User: The target is a CatA-like O-acetyltransferase from Enterococcaceae, and the binder is a nanobody.

Target sequence: MEFIKINLDTWNRKEHYEHFNALASCSFNVTEKIDITDLISFLKRNQINFYPAYLYLVSKSVNEIKELRMTILDGELGYYSVSNPSYTVFNKQENIFYSLVTEYNDDFELFLATYYQDNKLHKNSKRLSPQNKIGPNTINISSLPWVNFSAFDINLKYDDYLQPIITNGKYVVEQDFLIMPLSIRVNHSVTDGYHVGLFFERFKDNIRELIKNSYLTHR

Starting design: EVQLVESGGGLVQPGGSLTLSCAASTFIFSYFEMAWYRQAPGKKRELVAGVNAGGSTDYMDSVKGRFTISRDNAKNSVYLQMNSLRAEDTAVYYCAAILDRYFGELYWGQGTLVTVSS

This is the structural model for those sequences.
């Protein structure tokens, strides 16, 4: 993992960054309904749990778009070469959530193995953040599995958080398709509607790529 | 737009048998875990039996050995064979279709009444 600095003097979004960061703070939320029918069919045939596959697909898509991995480190704008999902897990015994971070791996099987190991180690945690050594290179992934939402809006107390927050909702049958709401909140100083559109396109493309590459079927 | 229609309920004597059926109106029936729940007057709805998409079954303790859940994906149907019925089995029985317990929606039928009475 490496922090790669942006050279503000040559960056084509310098004026955008200065405008939104110093003059007109702005974040926005976008929700899209995603057809996940083929994904769910693939996961059920291969006995793969939904959540770790979802986390992989979000993480892969974010790791393809540097504007979704930007932050300020020691006063310098830059981005991490790779970011790891920081995601919520629900403790049913206490009716509270906790957060885990799982190291991203482009190899789906390795990601799943790491996810299951992390979840086994911290099962039913009563602490919000049970892991002791968490790097700063994270993707904030929230889940609202109780609600099939049409829109989702998350507001932070401070608008200096430059990284996205990505939230899924409960998926439902719509006419014979399985439809999941997927929301992304971004800080406009580093992210435009173009990058949001690209995230949704990469997410859908990565579903198709996962199914095509079917490396999880072993005999 | 998933519709579940139960049938087969009725009045039966203790020790008797009934077969409940549930027909689903969806082309993706094979994606669902299917289950039967029941609710007696004044009580909470409780899981009776379930069958996942792969065919594995699970039963509440009080019905093991007496009830059998099965599915027919070609007919988009799930069945509950109830044998050795007892008065305490009296309830409205509901068919449920489950995409995922946390991340997917849960669909219910309207219910069918089973009465076990002398």
């Amino acid at each position: 993992m490496e922090f790669i600095k942006i050279n503000l003097d040559t960056w084509n979004r310098k004026e955008h960054y200065e405008h939104f960061n110093a003059l007109a703070s702005c974040s926005f939320n976008v929700t899209e309904k995603i057809d996940i029918t083929d994904l769910i069919s693939f996961l059920k045939r291969n006995q793969i749990n939904f959540y770790p596959a979802y986390l992989y697909l979000v993480s892969k898509s974010v790791n393809e778009i540097k504007e979704l991995r930007m932050t300020i480190l020691d006063g310098e704008l830059g981005y991490y070469s790779v970011s790891n999902p920081s995601y919520t897990v629900f403790n049913k015994q206490e009716n509270i959530f906790y957060s885990l971070v799982t190291e991203y791996n482009d190899d789906f099987e390795l990601f799943l193995a790491t996810y299951y190991q992390d979840n086994k180690l911290h099962k039913n945690s009563k602490r919000l953040s049970p892991q002791n050594k968490i790097g700063p290179n994270t993707i904030n992934i929230s889940s609202l599995p109780w609600v099939n939402f049409s829109a989702f809006d998350i507001n932070l107390k401070y608008d200096d958080y430059l990284q996205p927050i990505i939230t899924n909702g409960k998926y439902v049958v719509e006419q014979d398709f399985l439809i999941m709401p997927l929301s992304i909140r971004v800080n406009h100083s580093v992210t435009d509607g173009y990058h949001v559109g690209l995230f949704f396109e990469r997410f859908k493309d990565n579903i198709r790529e996962l199914i095509k590459n079917s490396y999880l079927t072993h005999r | 737009e998933v519709q579940l229609v139960e049938s087969g309920g009725g009045l039966v004597q203790p020790g008797g048998s009934l077969t409940l059926s549930c027909a689903a109106s969806t082309f993706i029936f094979s994606y669902f875990e299917m289950a039967w729940y029941r609710q007696a007057p004044g009580k909470k709805r409780e899981l009776v039996a379930g069958v996942n998409a792969g065919g594995s079954t699970d039963y509440m303790d009080s019905v093991k050995g007496r009830f059998t859940i099965s599915r027919d994906n070609a007919k988009n149907s799930v069945y509950l064979q109830m044998n050795s019925l007892r008065a305490e089995d009296t309830a409205v029985y509901y068919c449920a279709a489950i995409l995922d317990r946390y991340f997917g929606e849960l669909y219910w039928g309207q219910g069918t009444l089973v009465t076990v009475s002398s």

How does this design sit on the target?

Advisor: It uses mainly CDR3 and CDR1, with residues numbered sequentially along each chain rather than by an antibody scheme. In CDR3, F103 rests against target F50, Y51, P145 and Y171, while L99, E105 and Y107 line the target stretch from K170 to V173. In CDR1, F27, I28 and Y31 together cover target S41, V173, D176 and L178. All structures here are computed models, and every binding outcome is a prediction from them, not a measurement.

Each step is compared with the parent, the best design so far, and only an improvement replaces it.

User: What does Y107W do?

Advisor: It is predicted to bind far worse. Binder Y107 lies against target V173 and hydrogen-bonds to its backbone. With tryptophan, the nanobody cannot be placed reliably, perhaps because the ring is larger and lacks the hydroxyl.

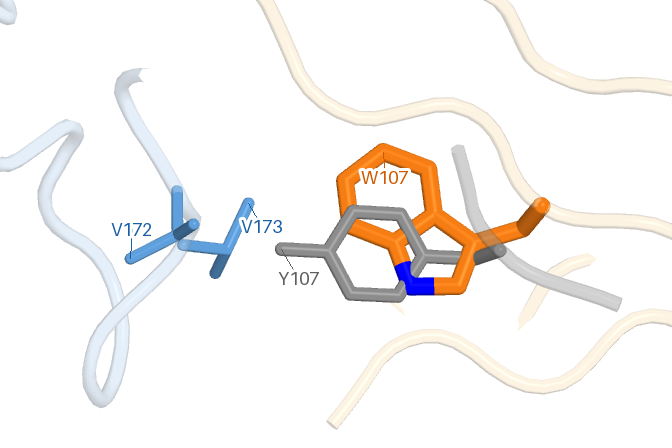
Y107W is shown beside target V172 and V173, with the old side chain gray, the new one orange and target residues blue. Each close-up shows one of several predicted models, with close polar atoms joined by dashes; some don't hold up in repeat predictions, and the text doesn't count them.

User: What about I28T with G55L?

Advisor: The pair is expected to reduce affinity sharply. Binder I28 makes nonpolar contact with target V173 and L178, whereas G55 in CDR2 has no steady partner. The variant has no dependable pose, and the effects of its substitutions cannot be separated.

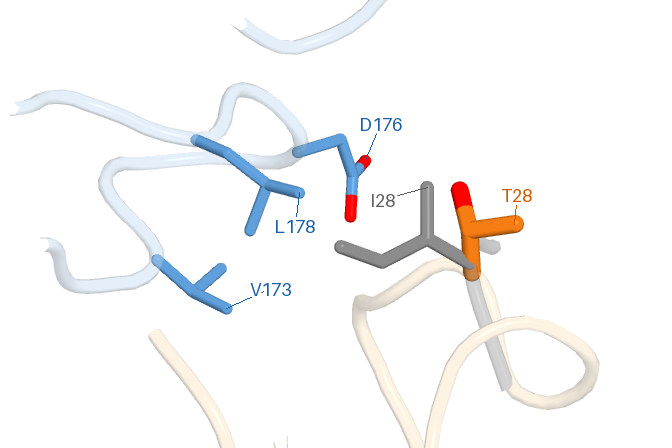
I28T is overlaid on the parent's pose near target V173, D176 and L178.

User: And E105W?

Advisor: Predicted binding is greatly reduced. Binder E105 forms a salt bridge with target K170, touches V172 and pairs backbone to backbone with Y171. Tryptophan removes the charge and adds bulk, which may be why no clear binding mode emerges.

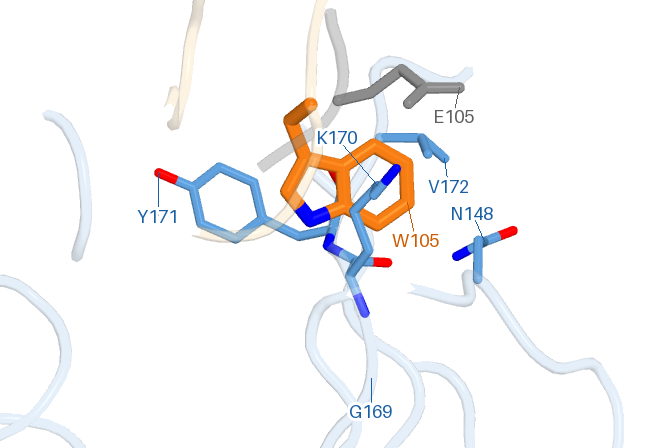
E105W is laid onto the parent's pose beside target K170, Y171 and V172.

User: How does E105L fare?

Advisor: It is predicted to bind worse than the parent, and its placement is uncertain. Leucine could offer nonpolar contact to target V172 but cannot pair with the charge of K170. Both substitutions at this position suggest that the salt bridge matters.

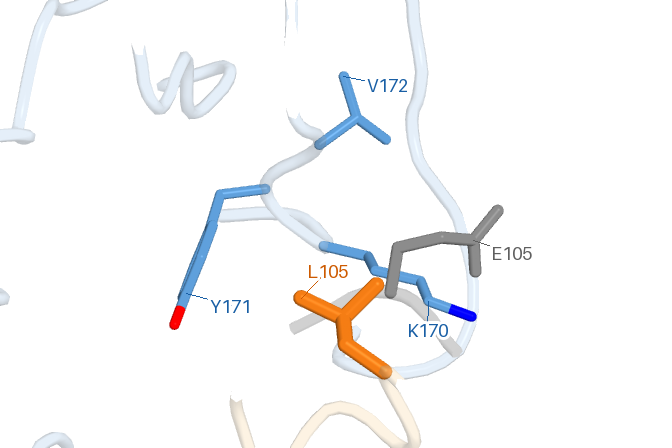
E105L appears with target K170, Y171 and V172.

User: What happens with L99V and Y107H together?

Advisor: They are predicted to weaken binding severely, leaving no trustworthy pose. Binder L99 nestles against target Y171, V172 and L178, and valine may be too short to do the same. Histidine may miss the hydrogen bond that Y107 makes to target V173. Either or both could be responsible.

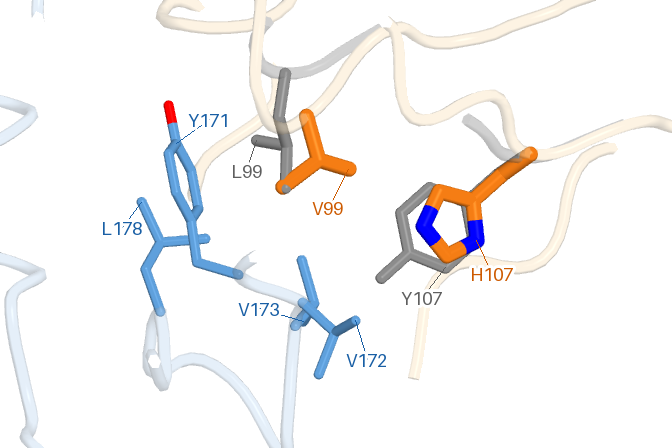
L99V and Y107H are superimposed on the parent's pose near target Y171, V172, V173 and L178.

User: What about F103W?

Advisor: This substitution is predicted to bind better, and it enters the parent. Tryptophan keeps the contacts with target F50, Y51, P145 and Y171, including the backbone hydrogen bond to Y171, and also reaches S143. The larger ring probably fills this mostly aromatic pocket more completely, although binder D100 loses touch with target Y171.

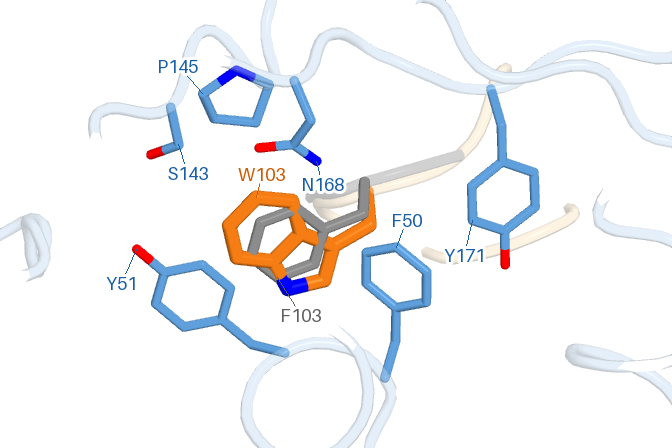
F103W is shown among target F50, Y51, S143, P145 and Y171.

User: And W103E?

Advisor: A large reduction in affinity is expected. Glutamate offers a charge where the parent sets a broad ring against target F50, Y51 and Y171. Burying that charge is probably costly, and the model finds no convincing placement.

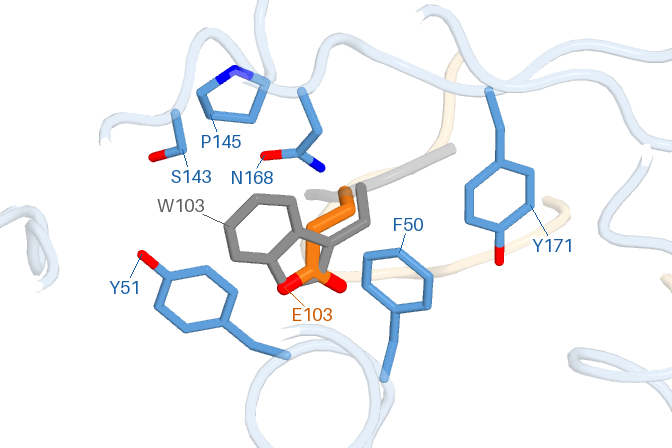
W103E is overlaid on the parent's pose among target F50, Y51, P145 and Y171.

User: What does G104K do?

Advisor: It is predicted to bind much worse, with no settled pose. Binder G104 only grazes target K170 and Y171, so lost contacts explain little. The loop may need glycine's small size or backbone freedom, and lysine would also bring a positive charge near target K170.

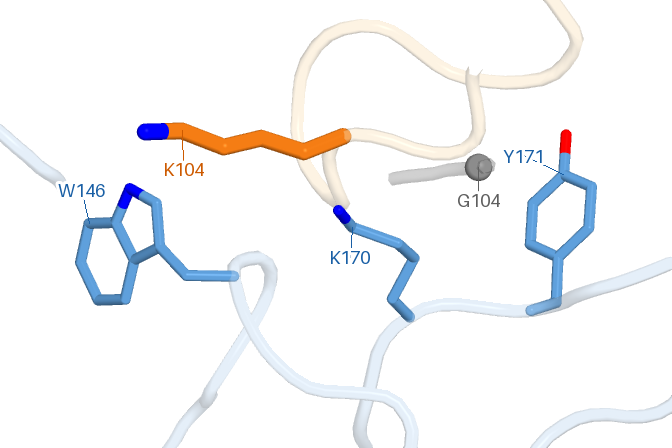
G104K is laid onto the parent's pose near target W146, K170 and Y171.

User: How about I28Y?

Advisor: Predicted binding is strongly reduced. Binder I28 fits against target V173 and L178, where a long aromatic side chain may lack room. That is an inference, since the variant's position on the target is unresolved.

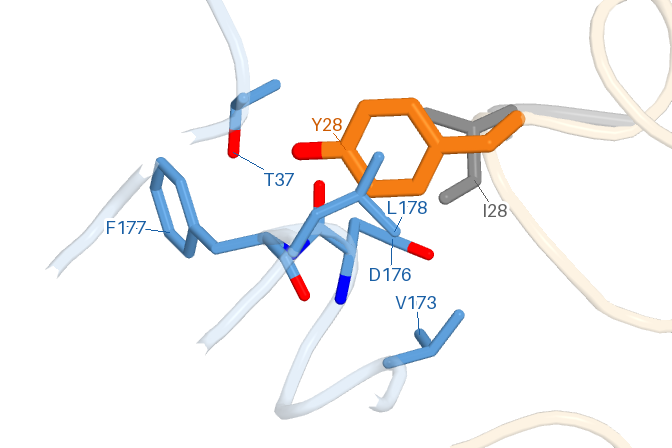
I28Y is superimposed on the parent's pose beside target T37, V173, D176 and L178.

User: What comes of W103N with G104L?

Advisor: This step is predicted to weaken binding greatly, and it yields no reliable complex. Asparagine removes the ring that occupies the target pocket, while leucine adds bulk where glycine may be needed. Their shares of the loss are unknown.

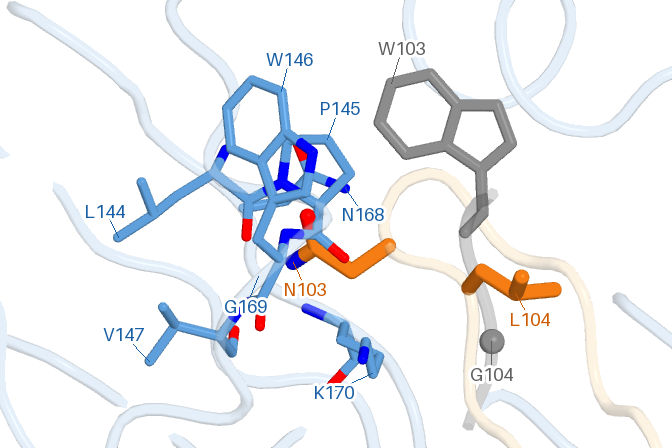
W103N and G104L are overlaid on the parent's pose near target P145, W146, N168 and K170.

User: And Y31L?

Advisor: It is expected to enhance affinity, so the parent now carries L31 and W103. Before the substitution, binder Y31 lies against target S41, K44 and L178, with a backbone hydrogen bond to K44. Leucine keeps all but the L178 contact. A smaller nonpolar side chain may suit the helix bearing S41 and K44, though the contacts alone do not explain the gain.

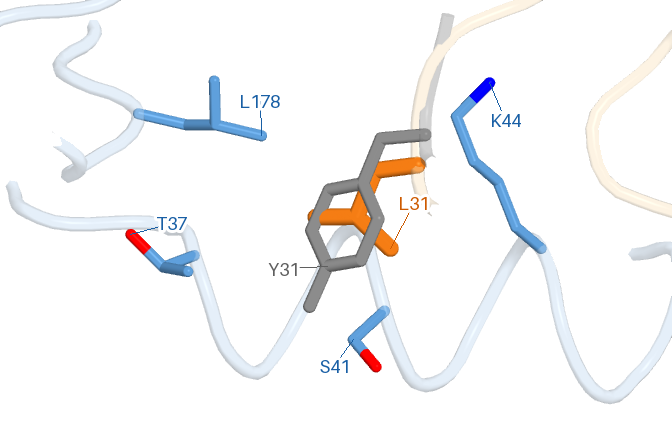
Y31L appears beside target T37, S41, K44 and L178.

User: What does Y107W do in this parent?

Advisor: It is again predicted to bind far worse, without a well-defined pose. The same result in a different background supports the idea that tyrosine's shape and hydrogen bond suit target V173.

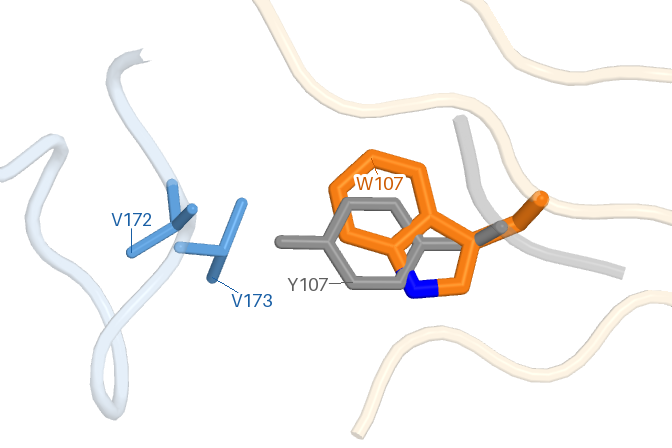
Y107W is shown next to target V172 and V173.

User: What if Y102R accompanies Y107W?

Advisor: Predicted binding is reduced by a wide margin. Binder Y102 touches target K92 and P145, while arginine keeps only P145. Binder W107 still meets target V173 but loses the hydrogen bond, although E105 gains one to that backbone. Elsewhere, binder V2 leaves target V173, and binder T26 and F27 lose hydrogen bonds to target D176. Since Y107W is so unfavorable alone, the effect of Y102R is unclear.

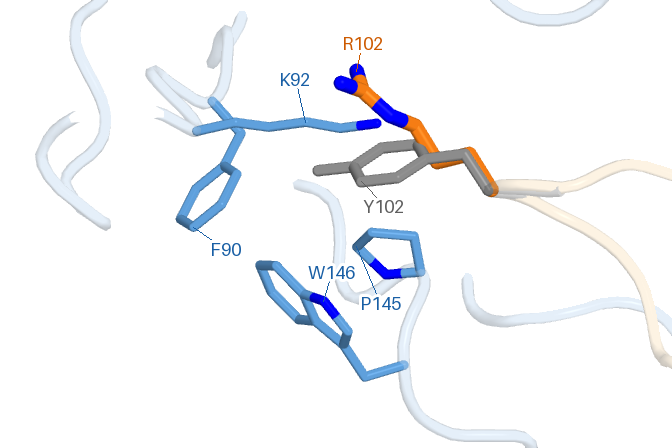
Y102R is shown with target F90, K92, P145 and W146.

User: How does F27H fare?

Advisor: It is predicted to strengthen binding and is carried forward. Like phenylalanine, histidine rests on target D176 and makes a backbone hydrogen bond to it. The unchanged contacts offer no explanation, but a more polar ring may be a better neighbor for aspartate.

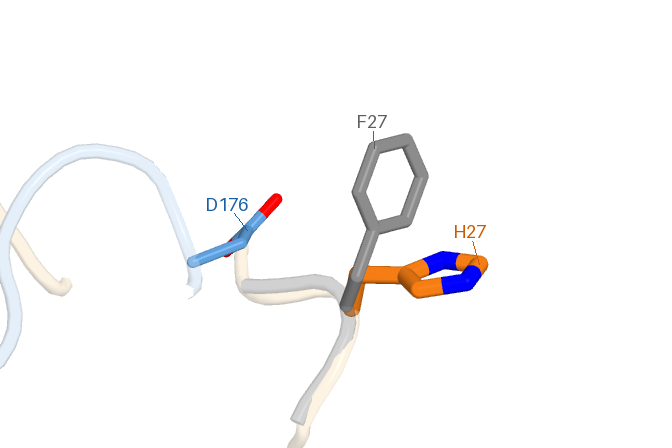
F27H appears beside target D176.

User: What about I28T with L106T?

Advisor: Predicted binding is improved, and both join the parent. Binder T28 keeps target D176 and L178 but gives up V173, while position 106 has no steady contact before or after. Binder L31, F32 and D100 gain contacts with target L178, V173 and Y171, respectively, suggesting that the loops settle differently.

Neither substitution can be credited alone. The earlier loss with I28T may reflect G55L or the different parent.

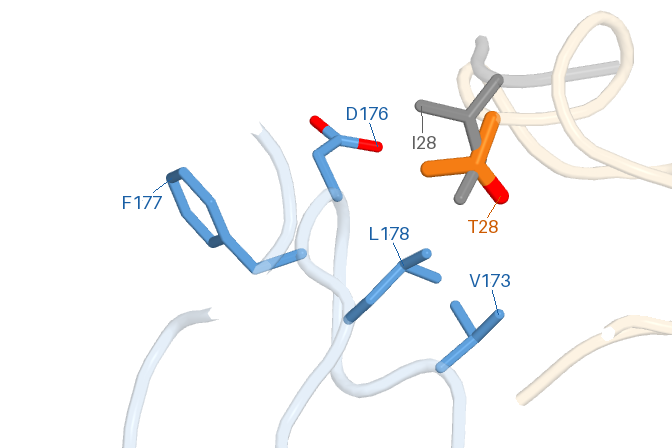
I28T is shown near target V173, D176, F177 and L178.

User: And A53T with W103I?

Advisor: Together they are expected to reduce affinity substantially. Binder position 53 only brushes target K44 either way. Binder I103 keeps the backbone bond to target Y171 and picks up G169 and K170, but loses Y51 and S143. Binder Y102 also loses target W146. A less well filled pocket is the likelier cause, though this step does not isolate it.

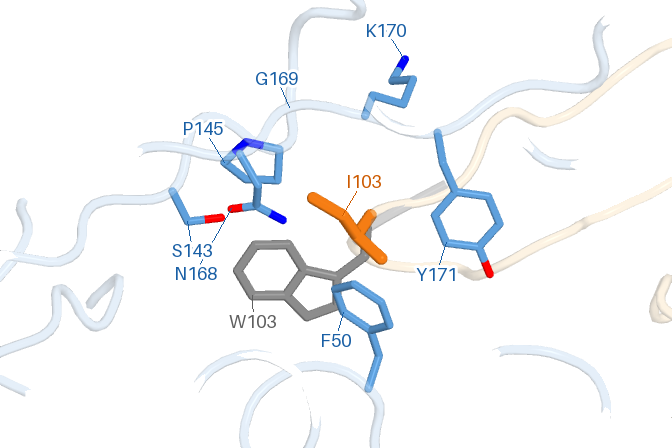
W103I is shown among target F50, S143, P145, G169, K170 and Y171.

User: What does L99V do by itself?

Advisor: It is predicted to bind far worse. Valine retains the backbone hydrogen bond to target K44 and contact with Y171 and L178, but no longer reaches V172 or V173. Binder T28 and L31 also lose target L178, and binder D100 loses target Y171. Leucine's extra length appears to support the fit of both loops.

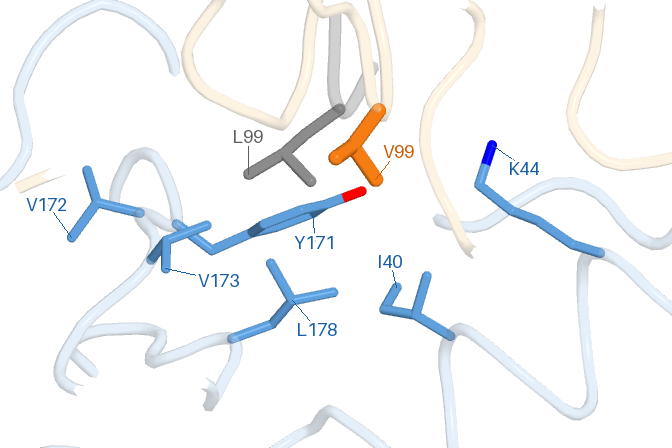
L99V appears with target K44, Y171, V172, V173 and L178.

User: How about L31D?

Advisor: It is predicted to weaken binding markedly, with no credible placement. In the parent, L31 lies against target S41 and L178. Tyrosine and leucine both offer nonpolar surface here, whereas a short, charged aspartate probably pays heavily for leaving water.

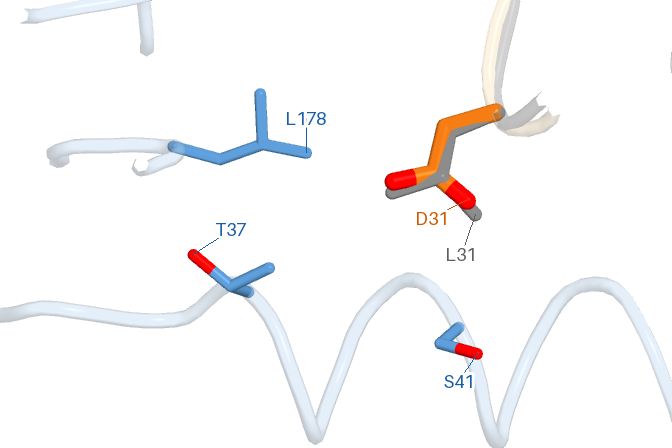
L31D is laid onto the parent's pose near target T37, S41 and L178.

User: Which design ranks highest overall?

Advisor: The one carrying F27H, I28T, Y31L, F103W and L106T. It is predicted to bind far better than the start, and its interface is modeled with confidence.

Final design: EVQLVESGGGLVQPGGSLTLSCAASTHTFSLFEMAWYRQAPGKKRELVAGVNAGGSTDYMDSVKGRFTISRDNAKNSVYLQMNSLRAEDTAVYYCAAILDRYWGETYWGQGTLVTVSS

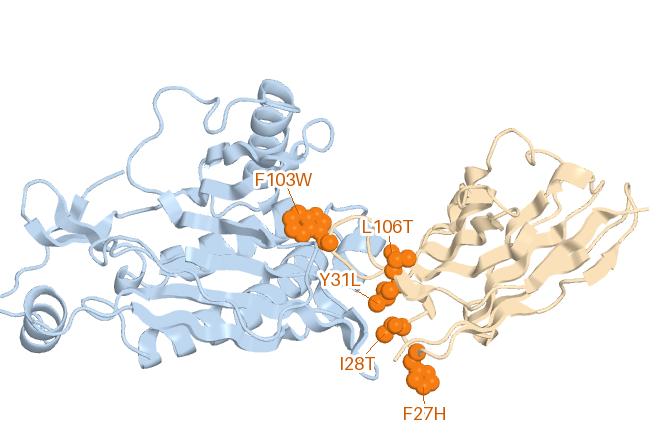
The whole final complex is shown with the target pale blue, the binder pale orange and side chains that differ from the start as orange spheres.

User: What does this target want from a binder?

Advisor: The predictions favor a CDR3 that pairs its backbone with target Y171 and places a large aromatic residue, W103, against target F50, Y51, S143 and P145. Around it, they favor leucine at 99 to span the nonpolar patch at target V172, V173 and L178, glutamate at 105 for target K170, and tyrosine at 107 for the backbone of target V173. In CDR1, they prefer histidine at 27 beside target D176 and a medium nonpolar side chain at 31. A compact threonine fits at 28, though it is favored only in combination with T106.

The predictions argue against negative charge at binder positions 31 and 103, a bulky ring at 28, a shorter side chain at 99, nonpolar residues at 105 and tryptophan at 107. They also favor keeping glycine at 104 and an aromatic ring at 103.